# An antibody Fv at a helical tryptophan of a polymerase domain

A tryptophan on a helix, with acidic and basic side chains close by, is the landmark of this site. The target is the DNA polymerase beta-like region from Methanospirillum. All structures and binding outcomes here are computational predictions, untested by experiment.

Target: MDTQAVDEVIDWFCRKLEESGIRVTMIVLFGSYAKNRISQHSDIDLAVITPDFENVHILDRIPMVSEAEWSTVRKFNVPLDLILLTPEEYEQEDSIRMSFVRQGKCMPVHA

Starting Fv: VH: QVQLQQSGAELVRPGTSVKVSCKASGYTNSYQEIEWIKQRPGQGLEWIGVIDLNDDYINYNEKFRVKATLTADKSSSTAYMQLSSLTSDDSAVYFCARSPGNYWGQGTLVTVSA VL: DIVMTQAAPSVPVTPGESVSISCRSSKSPRSESALSYVFWFLQRPGQSPQVLIYRLSNRASGVPDRFSGSGSGTAFTLRISRVEAEDVGVYYCMQLLDRRVTFGSGTRLEIK

Structure prediction before any mutation:
Amino acid sequence: MDTQAVDEVIDWFCRKLEESGIRVTMIVLFGSYAKNRISQHSDIDLAVITPDFENVHILDRIPMVSEAEWSTVRKFNVPLDLILLTPEEYEQEDSIRMSFVRQGKCMPVHA
Amino acid sequence: QVQLQQSGAELVRPGTSVKVSCKASGYTNSYQEIEWIKQRPGQGLEWIGVIDLNDDYINYNEKFRVKATLTADKSSSTAYMQLSSLTSDDSAVYFCARSPGNYWGQGTLVTVSA
Amino acid sequence: DIVMTQAAPSVPVTPGESVSISCRSSKSPRSESALSYVFWFLQRPGQSPQVLIYRLSNRASGVPDRFSGSGSGTAFTLRISRVEAEDVGVYYCMQLLDRRVTFGSGTRLEIK
């Protein structure tokens, strides 16, 4: 999948998140697609940053995005590896996985 | 509280068409993708396709591309499936569902009787 | 298209015991690195299907922790511990990663 096709996937995913009632602050593309090291088995690694995850336990965040994930995976036939964060967690959390996310590419979201 | 209410059972003749409806209610957001699934008596599930009421996106299982036509009326939050050129193989319960499978209609029995 | 195979059409179980229901896909999952878009559904007699497990191992809301999903490669398992009478029905696996949604043939859980 080329970089232009990745933008289409992220655009659809963001739109479906908003249809599901999620206020998307930022989508960060990271991992192999962000570093242009794509293999035919690469997942699209995305961080979803929203205040709607505030006071929501990590496991309870997964169902909040499941409709958007379902719609996107079915439409584009590509797996998504999602990290689900509050804005504060994105800015302040100190972990190995967060270092990869912070090195990622911030993607345009809808206005 | 999302609810999917389907139209009632249909008894129809071979060679005719039938239209099944699926009315969605109880939505708290604007997500409106509706899946259609076939189940023949005593048999498994087959995915027919999906329609997005928000933007003319429709995707069919190729097996059903000629048999089924998916349409919708966004103003009434109602999805429709029309089955054409009916044969006995089309006798089944047809479900509508909202992804990722958390909400299913009650099913519509279609019986094609010679 | 990916074919999902459930080799056992039925599995007998004694209440209180554990059971495993198997499903195999015809093609490697796209992500050999971990992600499998495999789902498990239960259809109780006379009812619509309901989702039990989404995306390999995530239990749907309200599903007891005695249900668990696992798998790797092309082989997937639904495990039910401490089987209860209400668990009777037909269990379907399903895949989403190909453009088409395909269901397994179903495995009927029967109480001995």

Numbering is sequential along each chain. Binder residues are marked VH or VL; unmarked residues belong to the target. Each variant is built on and compared with the incumbent, the best design so far.

## The Glu19 edge and the Trp70 face

The pair VH p.Asn29Glu and VL p.Met94Tyr is predicted to impair binding severely. VH Asn29 lies against Glu19 and hydrogen-bonds to the Ser20 backbone. Glutamate loses that bond and only grazes Glu19, plausibly repelled by it. VL Tyr94 retains methionine's contact with Trp70, though its bulk may also contribute.

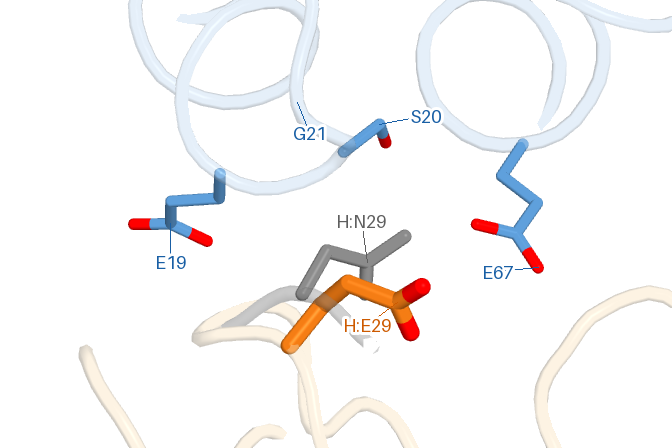
VH p.Asn29Glu near Glu19 and Ser20, with the old side chain gray, the new one orange and target residues blue. Each close-up shows one of several predicted models, with close polar atoms joined by dashes; some don't hold up in repeat predictions, and the text doesn't count them.

## The light-chain loops

Together, VL p.Arg99Ser and p.Arg100Gln are predicted to improve binding. VL Arg99 rests against Asn77, which serine hardly reaches, and neither residue at VL 100 makes steady contact. The contacts offer little explanation, though shedding positive charge near Arg74 and Lys75 may help. This becomes the incumbent.

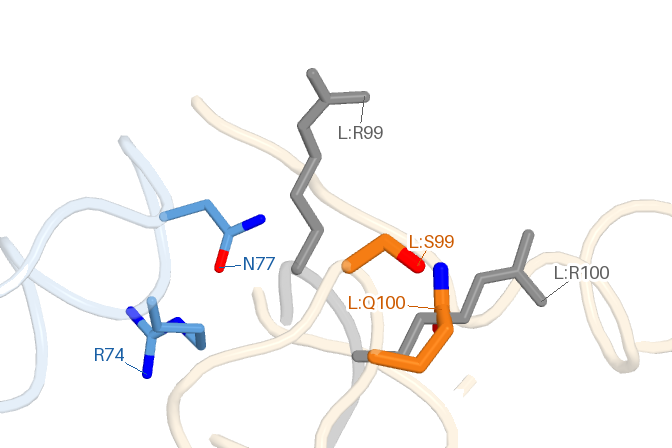
VL p.Arg99Ser and p.Arg100Gln with Arg74 and Asn77.

Combining VL p.Arg30Pro with p.Ser33Val is predicted to improve binding further. VL Ser33 hydrogen-bonds to Asp43, whereas valine nestles against Asp43, Pro79 and Asp81, suggesting that a compact nonpolar group suits this surface. Proline, brushing His41, replaces an arginine with no steady partner and may stiffen the loop. Both are carried forward.

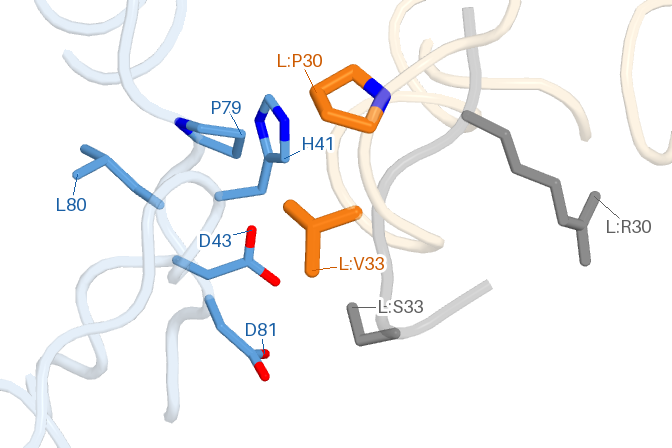
VL p.Ser33Val and p.Arg30Pro near His41, Asp43, Pro79 and Asp81, with the old binder overlaid on the new pose.

## The central helix and its neighbours

A variant with VH p.Glu35Gln and p.Asn59Tyr plus VL p.Tyr37Met and p.Tyr54Phe is predicted to impair binding greatly. In the incumbent, VH Glu35 bonds to Trp70 and Arg74, while VL Tyr37 covers Val73 and Pro79 and hydrogen-bonds to Glu69 and the Leu80 backbone. Glutamine lacks the charge, and methionine the ring and hydroxyl. The Fv adopts another pose, with all the new side chains lying between Asp94 and Gln103, so individual effects cannot be separated.

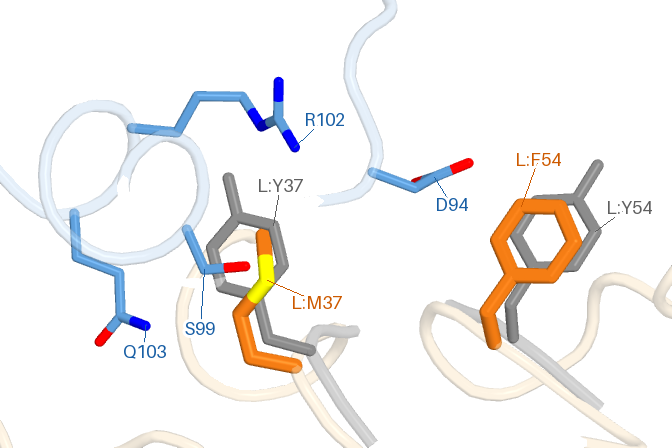
VL p.Tyr37Met and p.Tyr54Phe with Asp94, Ser99 and Gln103, the old binder overlaid on the new pose.

VH p.Asp52Met with p.Arg98Lys is predicted to impair binding. Methionine touches Trp12 and Ser71 but forfeits aspartate's salt bridge to Lys16, and VH Asn54 lets go of Glu19. Since VH Lys98 preserves the bridge to Glu67, the missing acid is the likelier cause.

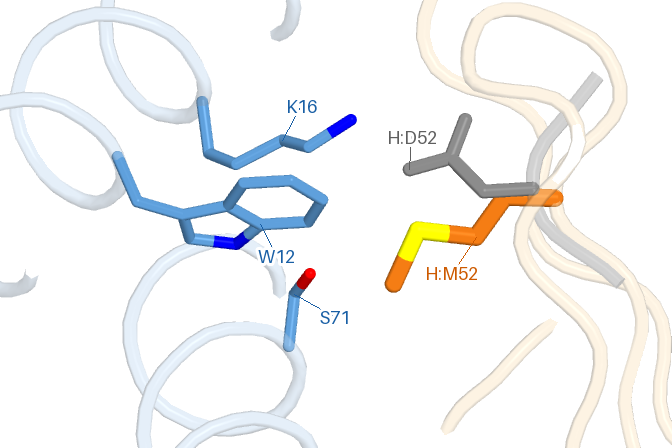
VH p.Asp52Met with Trp12, Lys16 and Ser71.

With VH p.Tyr31Pro, p.Glu33Ala and p.Asn54Leu alongside VL p.Ser31Arg, binding is predicted to be heavily impaired. VH Tyr31 spans Lys16, Glu19, Ser20 and Glu67; proline loses that reach and has no backbone NH to donate. Alanine gives up bonds to Ser71 and Arg74, leucine the hydrogen bond to Glu19, and arginine swaps a hydrogen bond to Asp43 for contact with His41. New bonds from VH Gln32 apparently cannot compensate.

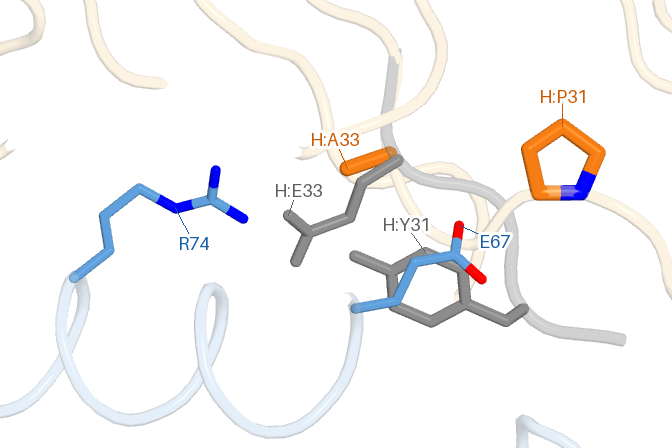
VH p.Tyr31Pro and p.Glu33Ala with Glu67 and Arg74, the old binder overlaid on the new pose.

Introducing VL p.Phe39Trp and p.Ser99Gln is predicted to impair binding. In the incumbent, VL Phe39 touches Trp70, and VL Ser99 now hydrogen-bonds to the Arg74 backbone. Their larger replacements lie instead by Asp94, Ile96 and Phe100, which suggests that the original site cannot accommodate one or both.

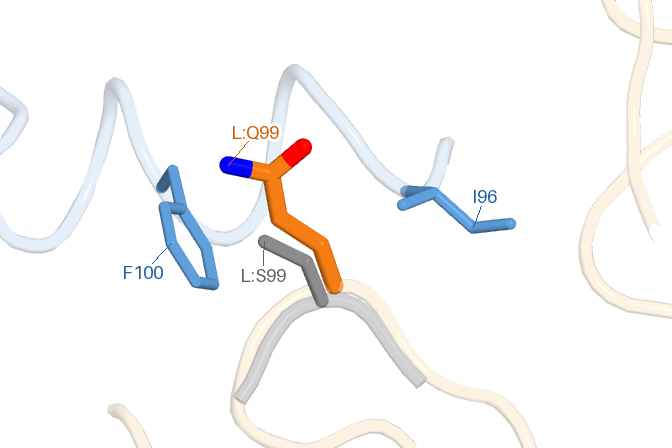
VL p.Ser99Gln with Ile96 and Phe100, the old binder overlaid on the new pose.

## The first heavy-chain loop and the rim

For VH p.Ser30Asp with p.Asn102Thr, predicted binding is essentially unchanged. VH 30 bonds to Glu19 backbone to backbone, an interaction that aspartate preserves while adding some packing. Threonine skims Glu67, where asparagine has no steady contact, and the hydrogen bond from VH Glu35 to Trp70 disappears. The incumbent stays.

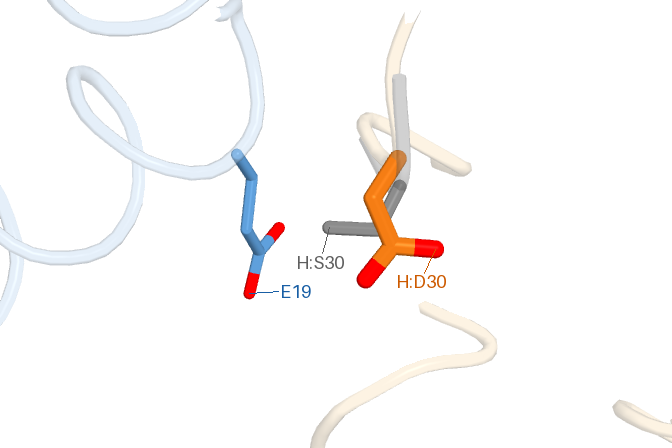
VH p.Ser30Asp beside Glu19.

The mutations VH p.Tyr31His and p.Ser99Arg are predicted to impair binding. Histidine keeps only a faint touch on Glu19, apparently too short to span the helices as tyrosine does. Arginine loses serine's hydrogen bond to Arg74 and leans on Glu67 without forming a salt bridge.

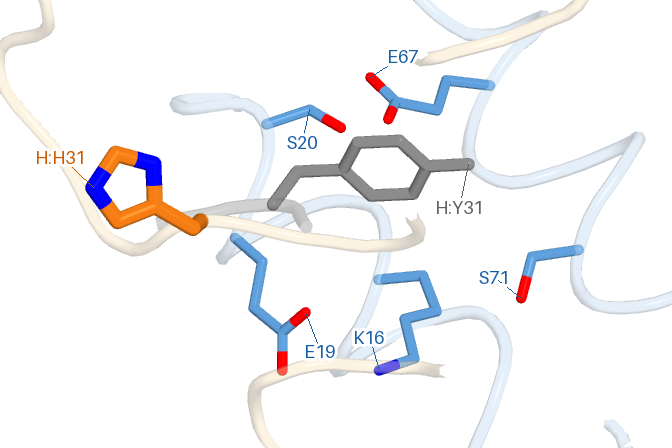
VH p.Tyr31His with Lys16, Glu19, Ser20 and Glu67.

Pairing VH p.Ser30Asp with VL p.Val38Leu leaves predicted binding about the same. Aspartate again keeps the backbone bond and rests against Glu19, while neither residue at VL 38 steadily engages the target. The extra contact seems to be worth little, and neither mutation is kept.

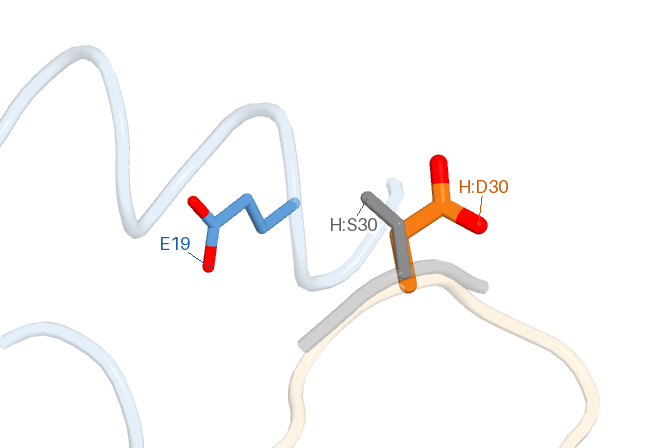
VH p.Ser30Asp and the target's Glu19.

VH p.Asn29Leu and p.Tyr31Asn, joined by VL p.Pro30Tyr and p.Tyr54Ser, are predicted to impair binding sharply. The pose shifts, and none of the new residues holds a steady contact. The VH loop loses its bonds to Glu19, Ser20 and Glu67, probably a greater cost than losing VL Tyr54 from Ile62 and Pro63 or VL Pro30 from His41.

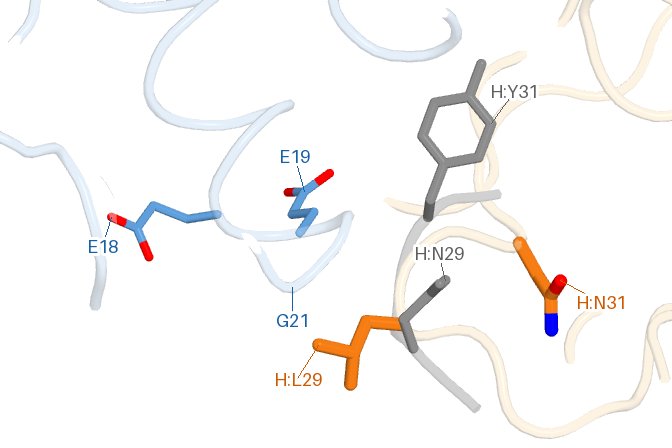
VH p.Tyr31Asn and p.Asn29Leu with Glu18, Glu19 and Gly21, the old binder overlaid on the new pose.

## The surroundings of Trp70

Taken together, VH p.Glu35Asp and VL p.Pro30Asp, p.Val33Met and p.Val101Ile are predicted to impair binding. The shorter VH acid keeps the Arg74 salt bridge but loses the Trp70 hydrogen bond, a loss tolerated earlier. VL Met33 misses Asp81, VL Asp30 meets His41, and VL Ile101 touches Trp70 as valine does. VH Tyr31 also loosens, so several small losses may add up.

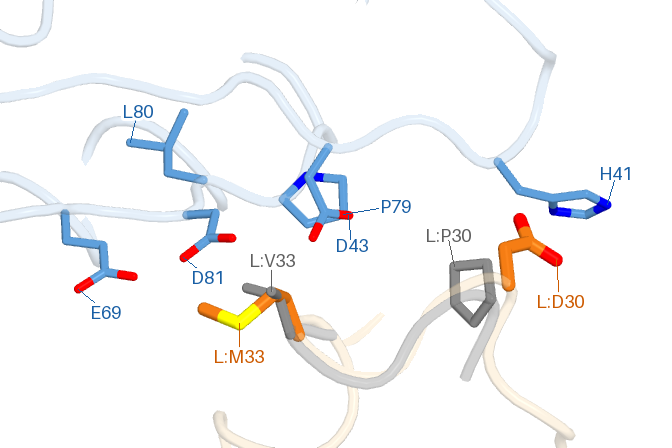
VL p.Val33Met and p.Pro30Asp with His41, Asp43, Pro79 and Asp81.

The combination of VH p.Asn29Pro and p.Arg98Leu with VL p.Arg55Leu and p.Leu96Pro is predicted to impair binding drastically. No reliable pose emerges, so new contacts cannot be read. Leucines cannot reproduce the arginines' salt bridges to Glu67 and Glu69, and prolines may distort the loops where VH Asn29 meets Ser20 and VL Leu96 covers Trp70, Val73 and Arg74.

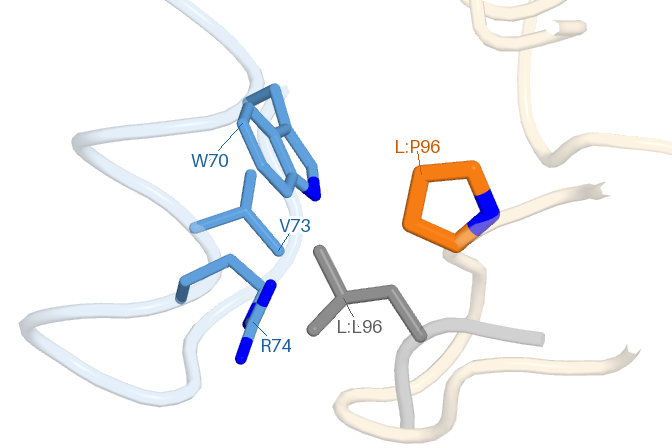
VL p.Leu96Pro with Trp70, Val73 and Arg74.

A variant carrying VH p.Ser30Asp, p.Ile34Phe and p.Gly101Leu with VL p.Ser36Asn is predicted to improve binding. Leucine adds a nonpolar side chain against Trp70 where glycine offers none. VH Asp30 behaves as in the earlier neutral variants, and VH 34 and VL 36 lack steady contacts before and after. Leucine is thus the likeliest contributor, although it is not isolated and indirect effects remain possible. All these mutations enter the incumbent.

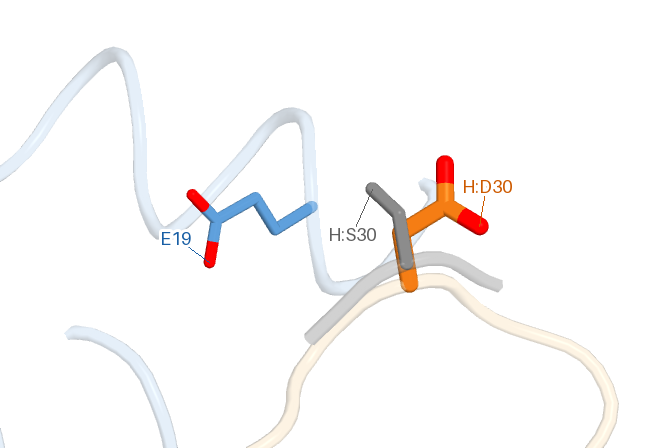
VH p.Ser30Asp next to Glu19.

VH p.Pro100Val with VL p.Tyr54Ser is predicted to make little difference to binding. Valine covers Ser66, Glu67 and Trp70 as proline does, and serine gives up what are now only glancing tyrosine contacts around Ile62. Glu67 exchanges its salt bridge with VH Arg98 for a hydrogen bond with VH Ser99. The incumbent stands.

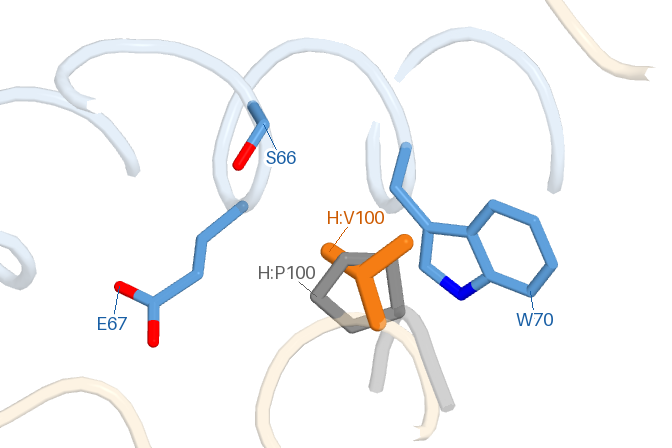
VH p.Pro100Val with Ser66, Glu67 and Trp70.

## The assembled interface

The best design carries VH p.Ser30Asp, p.Ile34Phe and p.Gly101Leu, and VL p.Arg30Pro, p.Ser33Val, p.Ser36Asn, p.Arg99Ser and p.Arg100Gln. It is predicted to bind far better than the starting Fv, with a confidently modelled interface.

Final Fv: VH: QVQLQQSGAELVRPGTSVKVSCKASGYTNDYQEFEWIKQRPGQGLEWIGVIDLNDDYINYNEKFRVKATLTADKSSSTAYMQLSSLTSDDSAVYFCARSPLNYWGQGTLVTVSA VL: DIVMTQAAPSVPVTPGESVSISCRSSKSPPSEVALNYVFWFLQRPGQSPQVLIYRLSNRASGVPDRFSGSGSGTAFTLRISRVEAEDVGVYYCMQLLDSQVTFGSGTRLEIK

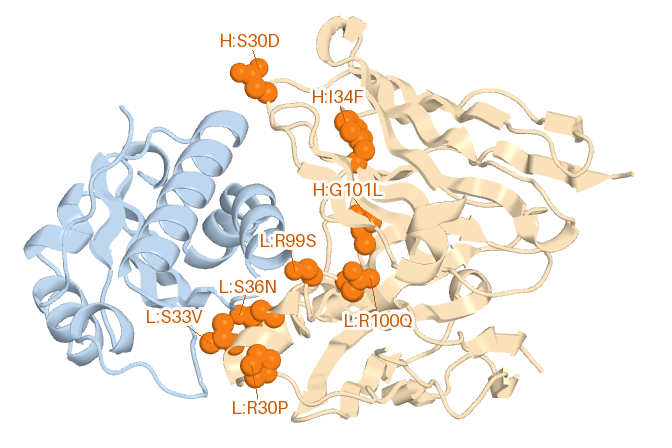
The final complex, with the target pale blue, the binder pale orange and side chains that differ from the start as orange spheres.

## What the site wants

The predictions favor a nonpolar enclosure for Trp70, formed by VL Phe39, Met94, Leu96 and Val101, VH Leu101, and proline or valine at VH 100. Around it they favor complementary charges: VH Glu33 and Glu35 toward Arg74, VH Asp52 and Asp55 toward Lys16 and Arg15, VH Arg98 toward Glu67, and VL Arg55 toward Glu69. Tyrosines at VH 31 and VL 37 combine broad packing with hydrogen bonds, while the edges suit asparagine at VH 29, valine at VL 33 and serine at VL 99. VH 30 accepts serine or aspartate, and VL 54 appears to tolerate a small residue.

Because every variant combines mutations, these preferences are inferences. The predictions argue against replacing those tyrosines, stripping out paired charges, placing an acid at VH 29, enlarging VL 39 or VL 94, and putting proline at VH 29, VH 31 or VL 96.